The target is a bacteriocin immunity protein from Enterococcus cecorum.

Target sequence: MHVHEVKNYIHQLYNLLIKRKNESTAIYDITDCLFQVYQKVELVKNPEMMISALSNYIYVVSLNGRVQYSKEEANIISKIAQSGNAAGLNVKYRSDYTDKSQFYSFIERIPYREQKR

Starting antibody Fv, numbered sequentially along each chain: VH: DVQLQESGPSLVKPSQTLSLTCSVTGDSITRSRWSWIRKFPGNRLEYMGYVMSGGSTNYNPSLKSRISITRDTSKNQYYLDLNSVTTEDTATYYCANTYRDYWGQGTLVTVSA VL: DIVLTQSPATLSVTPGNSVSLSCRASQSVDDFLHWYQQKSHESPRLLIKFADELASGIPSRFSGSGSGTDFTLSINSVETEDFGMYFCQQIDMLSYTFGGGTKLEIK

Predicted complex (target, then binder):
């Protein structure tokens, strides 16, 4: 799938999630990662692997947070997942799909909810 | 009730870094989104950027090379650093949560030799 | 990038009359547009969310309409407390921009 098409799905999902009135920590974490992947997906060597990791992150964080999606949100999530399926066999297996570090380079400061200056 | 208060210098010299603090009471900065916005002479507003609940930042592209927004969650404070300022950065700076319509009173920062 | 053009730049009105303020976007922003009021020496105050949702605590004489590129803020029976600056803001993920503002002043 074309990277610009996937970026459009990420953009749509982000915008839908930020309109929610009663946001959970799961939604905050998901929108955080949607934005990071949106900024980086054209810059990485293997964008399909990054999209696969994003899809797994959304799924597990949503499950743990008991997030219920609208039909429109679920459809977009499914399209993101389909975009990453081609990379599924080539994705390095990770022990923690909820680890944000997978979306950051080695030298970047990883933004966690608890921070000190 | 939620209160936001800007603090920092009112005068900064060109080429230096403008640094401001927003102190938040009545809500946690680990929830929602927390922004910096400035108002120039002549009443033009500019959205500078924000920090999200999870800690990620989003910056206005026109400022991206010069701006940093950080926070200290133990103090419930977030910060603006704007590098390499010029007289064109003279403005009233607001910290805000525009999703919930919380605003500080604003602080005038003048950039002058 | 998306440009928000507000018109008119200044609008003079006698209290009790109704007015409409325009905001035009250079590209579609769907309904991701907010309206703010700012009076002299005050912080901005949210009036309308997402083109047409009245913000909490805002009098019902304020209303918003539009979608895509053309947006309108309406004030029915303007009161003396309504004079000041009005800004539209695009809130899309990619960037946030403000319009140049409309000054509402007493005629």
């Amino acid at each position: 799938m074309h990277v610009h098409e996937v970026k459009n799905y990420i953009h749509q999902l982000y915008n839908l999630l930020i309109k929610r009135k009663n946001e959970s920590t799961a939604i905050y974490d998901i929108t955080d990662c949607l934005f990071q992947v949106y900024q980086k997906v054209e810059l990485v060597k293997n964008p399909e692997m990054m999209i696969s990791a994003l899809s797994n992150y959304i799924y597990v964080v949503s499950l743990n947070g008991r997030v219920q999606y609208s039909k429109e949100e679920a459809n977009i999530i499914s399209k993101i997942a389909q975009s990453g399926n081609a990379a599924g066999l080539n994705v390095k297996y990770r022990s923690d799909y909820t680890d944000k570090s997978q979306f950051y380079s080695f030298i970047e400061r990883i933004p966690y909810r608890e921070q000190k200056r | 009730d939620v209160q936001l208060q800007e603090s920092g210098p009112s005068l900064v010299k060109p080429s230096q870094t403008l640094s401001l603090t927003c102190s938040v009471t009545g809500d946690s900065i680990t929830r929602s989104r927390w922004s910096w916005i400035r108002k120039f002479p002549g009443n033009r507003l500019e959205y500078m950027g924000y920090v999200m609940s999870g800690g990620s930042t989003n910056y206005n592209p026109s400022l991206k090379s010069r701006i940093s927004i950080t926070r200290d969650t133990s103090k419930n404070q977030y910060y603006l650093d704007l590098n390499s300022v010029t007289t064109e950065d003279t403005a009233t700076y607001y910290c805000a949560n525009t999703y919930r319509d919380y605003w500080g009173q604003g602080t005038l920062v003048t950039v002058s030799a | 990038d998306i440009v928000l053009t507000q018109s008119p730049a200044t609008l003079s009105v006698t209290p009790g009359n109704s007015v409409s303020l325009s905001c035009r976007a250079s590209q579609s922003v769907d309904d991701f547009l907010h309206w703010y009021q700012q009076k002299s020496h005050e912080s901005p105050r949210l009036l309308i969310k997402f083109a047409d949702e009245l913000a909490s605590g805002i009098p019902s004489r304020f209303s918003g309409s539009g979608s895509g590129t053309d947006f309108t803020l309406s004030i029915n029976s303007v009161e003396t407390e309504d004079f000041g600056m009005y800004f539209c803001q695009q809130i899309d993920m990619l960037s946030y921009t403000f319009g140049g503002g409309t000054k509402l002043e007493i005629k």

All structures and binding changes are computational predictions, not measurements.

Mutant 1 is VH T30→D/R33→K/Y99→T. T30 lies against target R113, R33 against target I18, and Y99 hydrogen-bonds to the target's R20 backbone. The set is predicted to weaken binding relative to the start. No reliable pose emerges, so contacts cannot explain the loss.

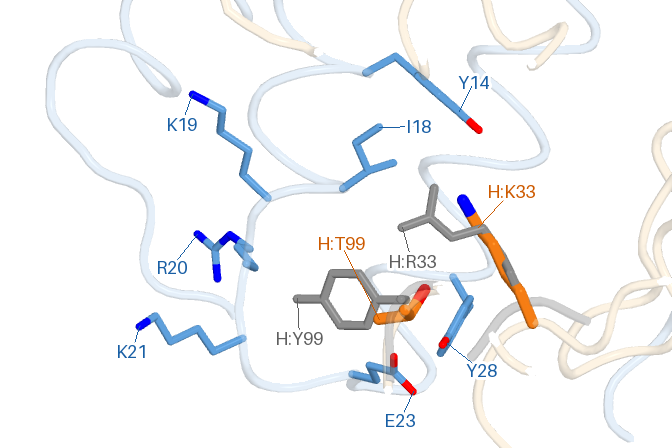
VH R33→K/Y99→T near target I18, R20 and E23, with old side chains gray, new ones orange and target residues blue. Throughout, dashed lines are the polar contacts of just the one model drawn; the discussion ignores those that don't recur across predictions.

Mutant 2 combines VH S56→D with VL F32→W/D92→Q. S56 hydrogen-bonds to target D32 and Q36, and D92 to target H11 and N15, while F32 touches target N15 and K19. The predicted effect is strongly negative. The pose is uncertain, but an aspartate beside target D32 could be repelled.

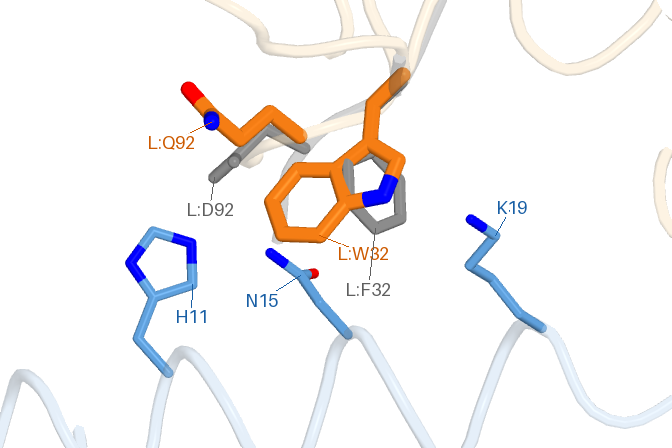
VL F32→W/D92→Q overlaid on the earlier pose, with target H11, N15 and K19.

Mutant 3 carries VH S32→F/G55→L/S56→K. The S32 backbone bonds to target Y28, G55 grazes target P111, Y112 and Q115, and S56 bonds to target D32 and Q36. These mutations are predicted to be highly deleterious. Placement is unreliable; the larger side chains may simply not fit.

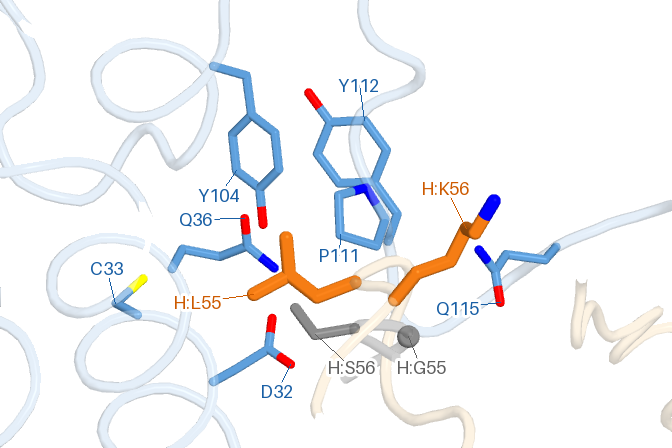
VH G55→L/S56→K overlaid on the earlier pose, with target D32, Q36 and P111.

Mutant 4 is VH Y50→F/N58→M with VL D92→S. Y50 hydrogen-bonds to target Y14, N58 touches target F35, and D92 bonds to target H11 and N15. Binding is predicted to weaken sharply, so the starting design stays. Without a dependable pose, the cause remains open.

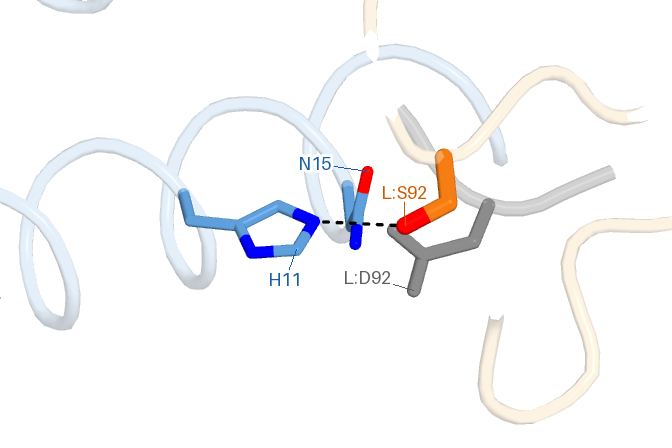
VL D92→S beside target H11 and N15.

Mutant 5 pairs VH Y99→R with VL M93→F/L94→F. Y99 bonds to the target's R20 backbone, while M93 and L94 together cover target H11, Y14, F35 and Y38. The combination is predicted to be beneficial and becomes the best design so far. R99 forms a salt bridge with target E23 and bonds to the backbone of target I18 and R20, and the phenylalanines share the aromatic patch. Both charge pairing and ring packing plausibly contribute.

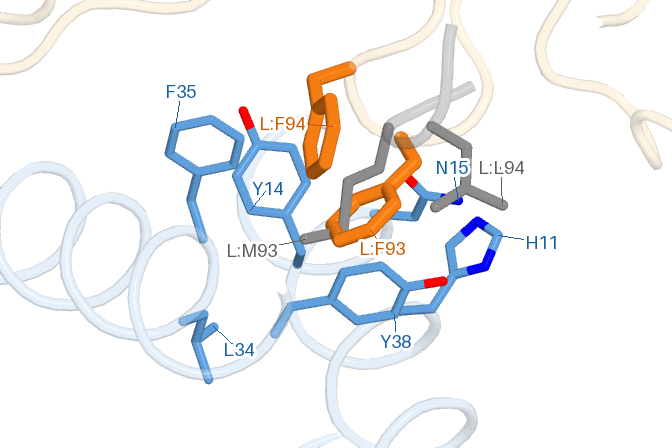
VL M93→F/L94→F among target H11, Y14, F35 and Y38.

Mutant 6 adds VH R31→S/N58→S and VL F32→L. R31 has no stable partner, N58 touches target F35, and F32 rests on target N15 and K19. The predicted effect is positive, and all three carry forward. S58 and L32 keep those contacts, S31 skims target E23 and Y28, and a backbone bond to target R113 appears at VH G54 as one disappears at VH T30. These small shifts do not clearly explain the gain.

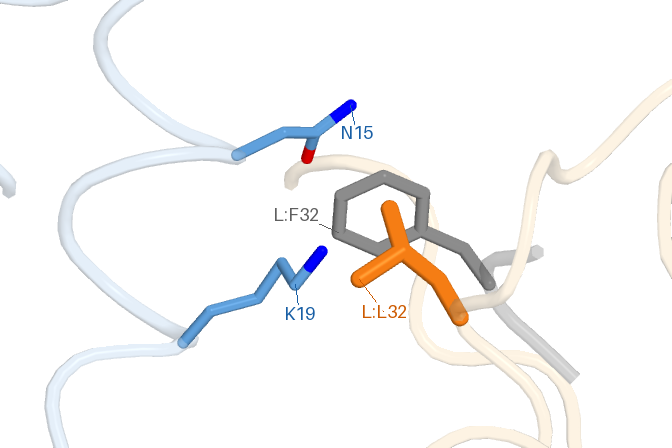
VL F32→L beside target N15 and K19.

Mutant 7 is VH T30→L/T57→I with VL F94→Y. T30 contacts target R113, T57 brushes target F35, and F94 sits against target F35 and Y38. It is predicted to be strongly deleterious. No pose is trustworthy, though burying a new hydroxyl in the aromatic patch could be costly.

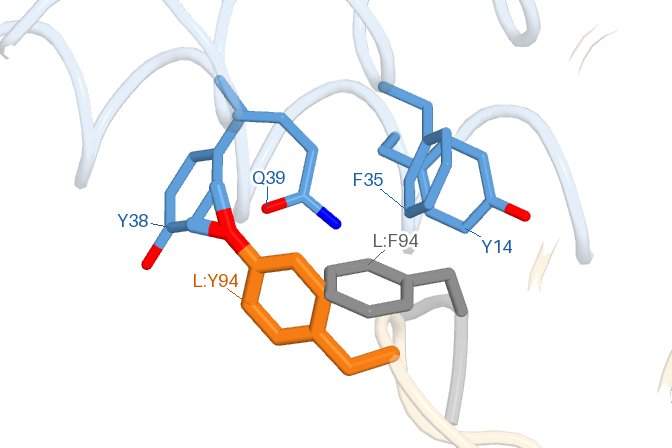
VL F94→Y near target Y14, F35, Y38 and Q39.

Mutant 8 makes VH G54→V/S58→F and VL D31→N. The G54 backbone bonds to target K100 and R113, S58 touches target F35, and D31 pairs with target K19. The predicted effect is negative. V54 contacts target K100 and Y104, F58 finds no steady partner, and N31 keeps only a hydrogen bond, although VL D30 takes over the salt bridge. The lost backbone bonds may go uncompensated.

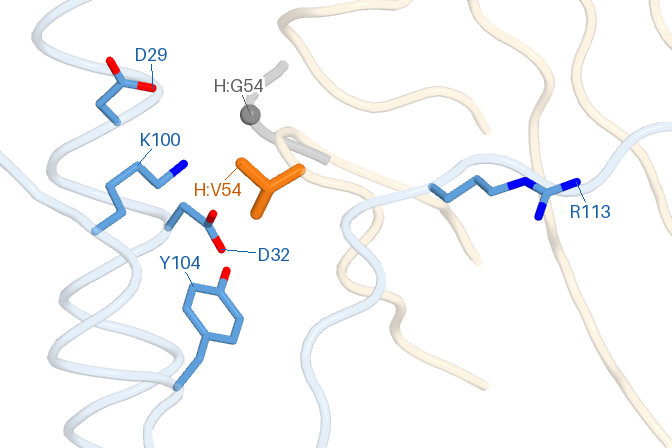
VH G54→V with target K100, Y104 and R113.

Mutant 9 introduces VH Y50→V/G54→L and VL D92→Y. Y50 hydrogen-bonds to target Y14, G54 to target K100 and R113, and D92 to target H11 and N15. The set is predicted to strengthen binding and replaces mutant 6 as the best design so far. V50 loses contact, but L54 nestles against target D29, D32 and P111, with a backbone bond to that D32. Y92 lies on target H11 and holds both earlier partners through its backbone, while VH R33 gains bonds to target E23 and T31. A better seating of the VH loops may outweigh the lost bonds.

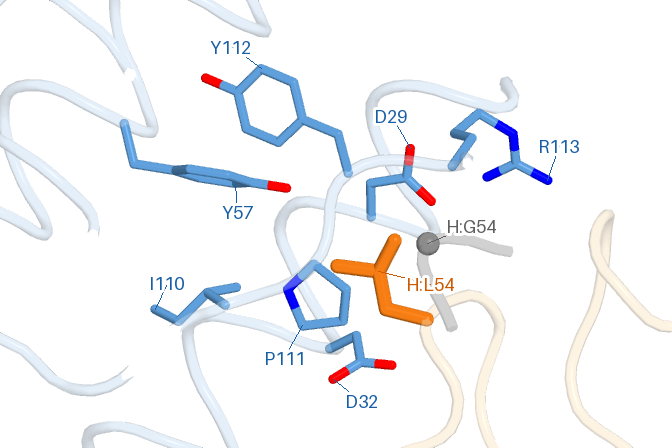
VH G54→L among target D29, D32, P111 and R113.

Mutant 10 is VH T30→Q/S58→L with VL Y92→Q. The T30 backbone bonds to target R113, S58 touches target F35, and Y92 lies on target H11. Predicted binding weakens. Q30 trades its bond for contact with target E114, L58 keeps its partner, and Q92 bonds to target H11 and N15 without the packing. Polar contacts may not replace the ring.

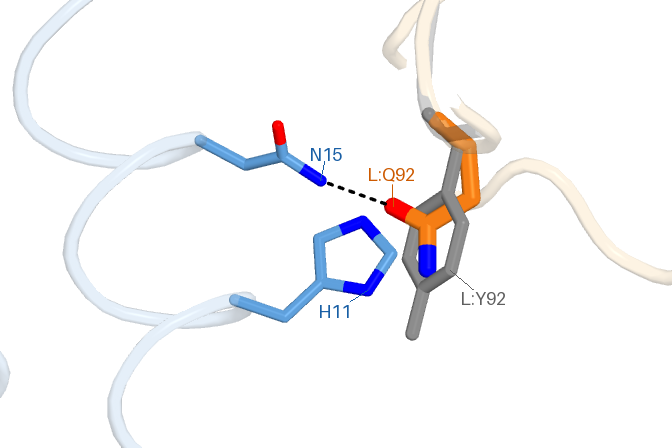
VL Y92→Q beside target H11 and N15.

Mutant 11 combines VH S53→G with VL I91→R/F93→L. S53 hydrogen-bonds to target Y28 and D29, I91 grazes target N15 and I18, and F93 now only brushes target H11. The predicted effect is large and negative. The pose is unresolved, but removing the serine hydroxyl or adding a bulky charge could be responsible.

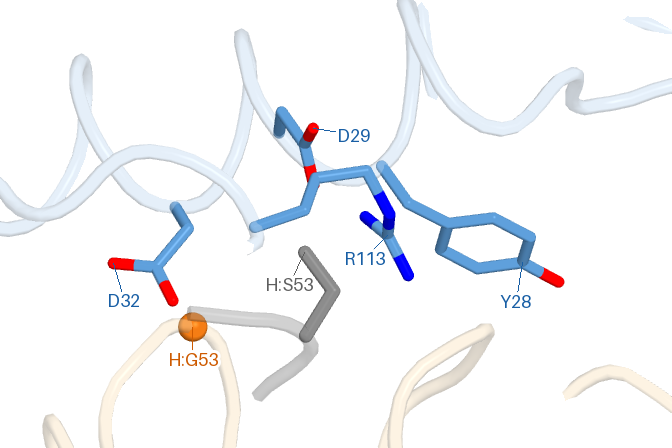
VH S53→G overlaid on the earlier pose, with target Y28 and D29.

Mutant 12 carries VH S31→K/L54→P and VL Y92→N. S31 skims target Y28 and R113, L54 meets target D29, D32 and P111, and Y92 covers target H11. It is predicted to weaken binding greatly. K31 stays peripheral, P54 touches only target D32, and N92 keeps hydrogen bonds but loses packing. Proline lacks a backbone NH and may distort the loop, since neighboring VH S53 also loses its bonds to the target backbone.

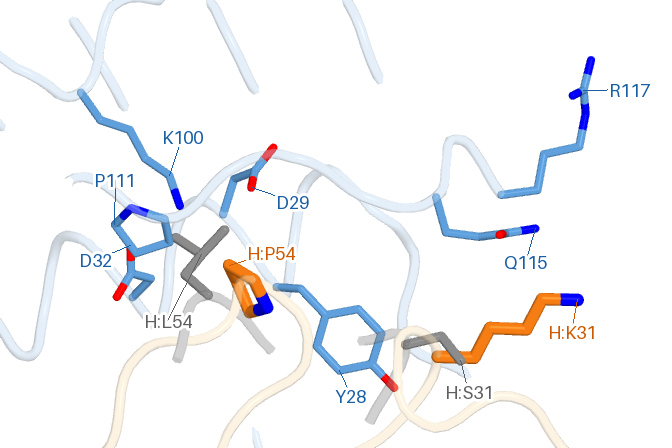
VH S31→K/L54→P near target Y28, D29, D32 and P111.

Mutant 13 is VH M52→L/L54→K/S56→G. All three contact target D32; M52 also touches target F35, L54 target D29 and P111, and S56 target Q36. The mutations are predicted to be deleterious. L52 keeps its partners and adds target Q36, but G56 loses the serine's hydrogen bonds. K54 lies against target K100 and Y104 instead of pairing with the aspartates, so its charge apparently brings little.

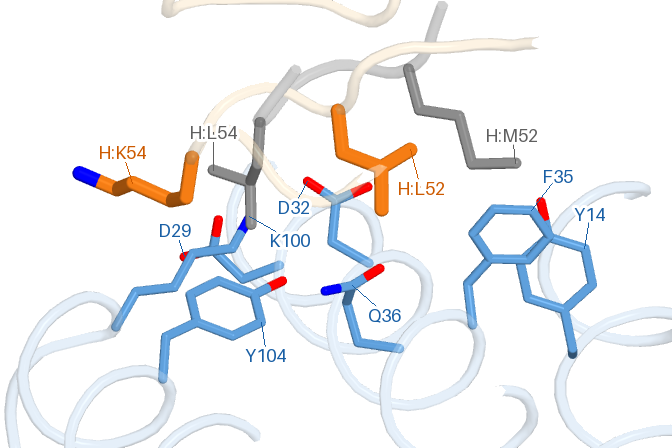
VH M52→L/L54→K with target D32, F35, K100 and Y104.

Mutant 14 joins VH L54→T/R99→Y to VL I91→S. L54 occupies the site by target D29, D32 and P111, R99 holds target E23 and the nearby backbone, and I91 grazes target N15 and I18. The predicted effect is strongly negative. No convincing pose remains, perhaps because two anchors disappear together.

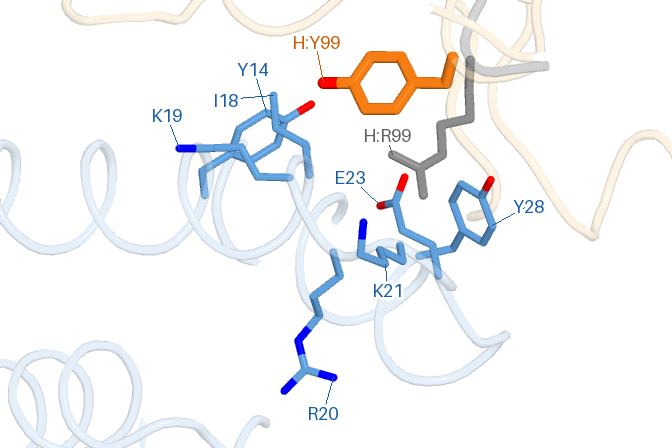
VH R99→Y overlaid on the earlier pose, with target I18, R20, K21 and E23.

Mutant 15 restores starting residues through VH L54→G/R99→Y and VL Y92→D. The outgoing side chains contact target D32, E23 and H11, respectively, among others. Binding is predicted to weaken substantially. G54 regains its bonds to target K100 and R113, and D92 still contacts target H11, but Y99 only brushes target I18 and E23. Losing the arginine network and the VH S53 bonds to the target backbone probably matters.

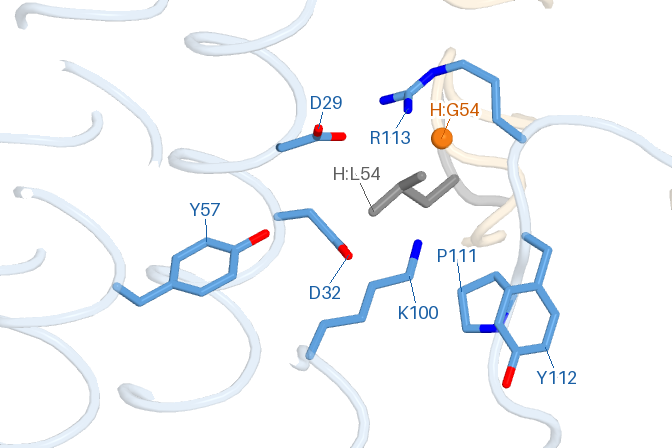
VH L54→G among target D29, D32, K100 and R113.

Mutant 16 is VH S53→L/T57→N with VL Y92→H. S53 bonds to target Y28 and D29, T57 skims target F35, and Y92 rests on target H11. This set is predicted to be deleterious. L53 touches target Y28 without hydrogen bonding, N57 stays marginal, and H92 retains only backbone bonds. The missing serine hydroxyl and tyrosine packing are both plausible causes.

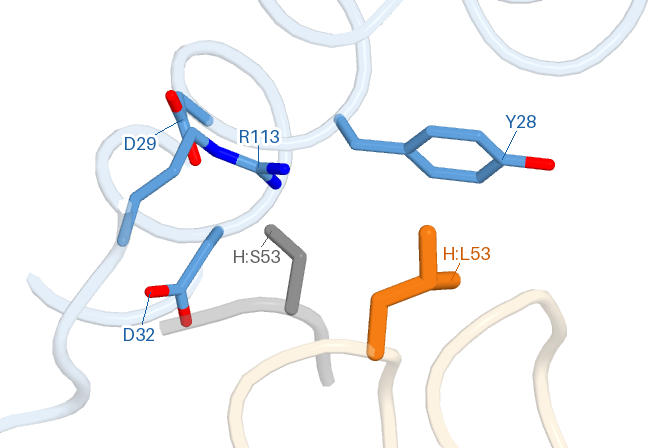
VH S53→L beside target Y28, D29 and D32.

Mutant 9 is the best overall and is predicted to bind far better than the start. It carries VH R31→S/Y50→V/G54→L/N58→S/Y99→R and VL F32→L/D92→Y/M93→F/L94→F.

Final sequence: VH: DVQLQESGPSLVKPSQTLSLTCSVTGDSITSSRWSWIRKFPGNRLEYMGVVMSLGSTSYNPSLKSRISITRDTSKNQYYLDLNSVTTEDTATYYCANTRRDYWGQGTLVTVSA VL: DIVLTQSPATLSVTPGNSVSLSCRASQSVDDLLHWYQQKSHESPRLLIKFADELASGIPSRFSGSGSGTDFTLSINSVETEDFGMYFCQQIYFFSYTFGGGTKLEIK

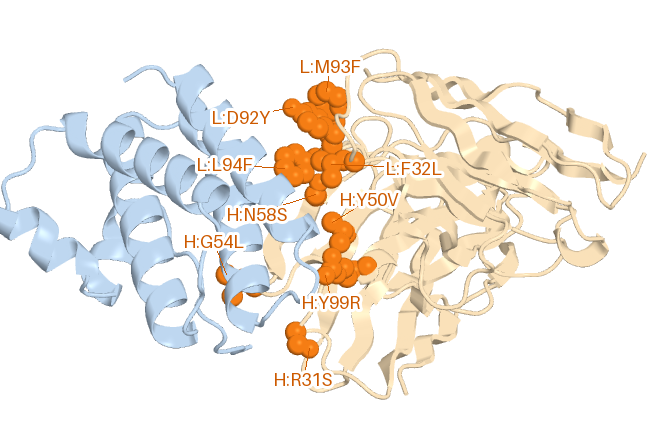
The final complex, with the target pale blue, the binder pale orange and side chains that differ from the start as orange spheres.

Because every mutation comes with others, preferences at single positions are inferences. The predictions favor arginine at VH 99, whose long cationic side chain reaches both target E23 and the backbone of target I18, R20 and K21, with VH R33 sharing that glutamate. Around target Y28, D29 and D32, they favor leucine at VH 54 amid the small, hydrogen-bonding VH S53, G55 and S56.

On VL, they favor phenylalanine at 94 against target H11, Y14, F35 and Y38, and tyrosine at 92 against target H11. The acidic VL D31 and E53 complement target K19 and K21.

The predictions disfavor combinations that crowd VH 55 and 56, remove the hydroxyl at VH 53 or 56, replace VH L54 or R99, swap VL Y92 for a smaller polar residue, or add a hydroxyl at VL 94.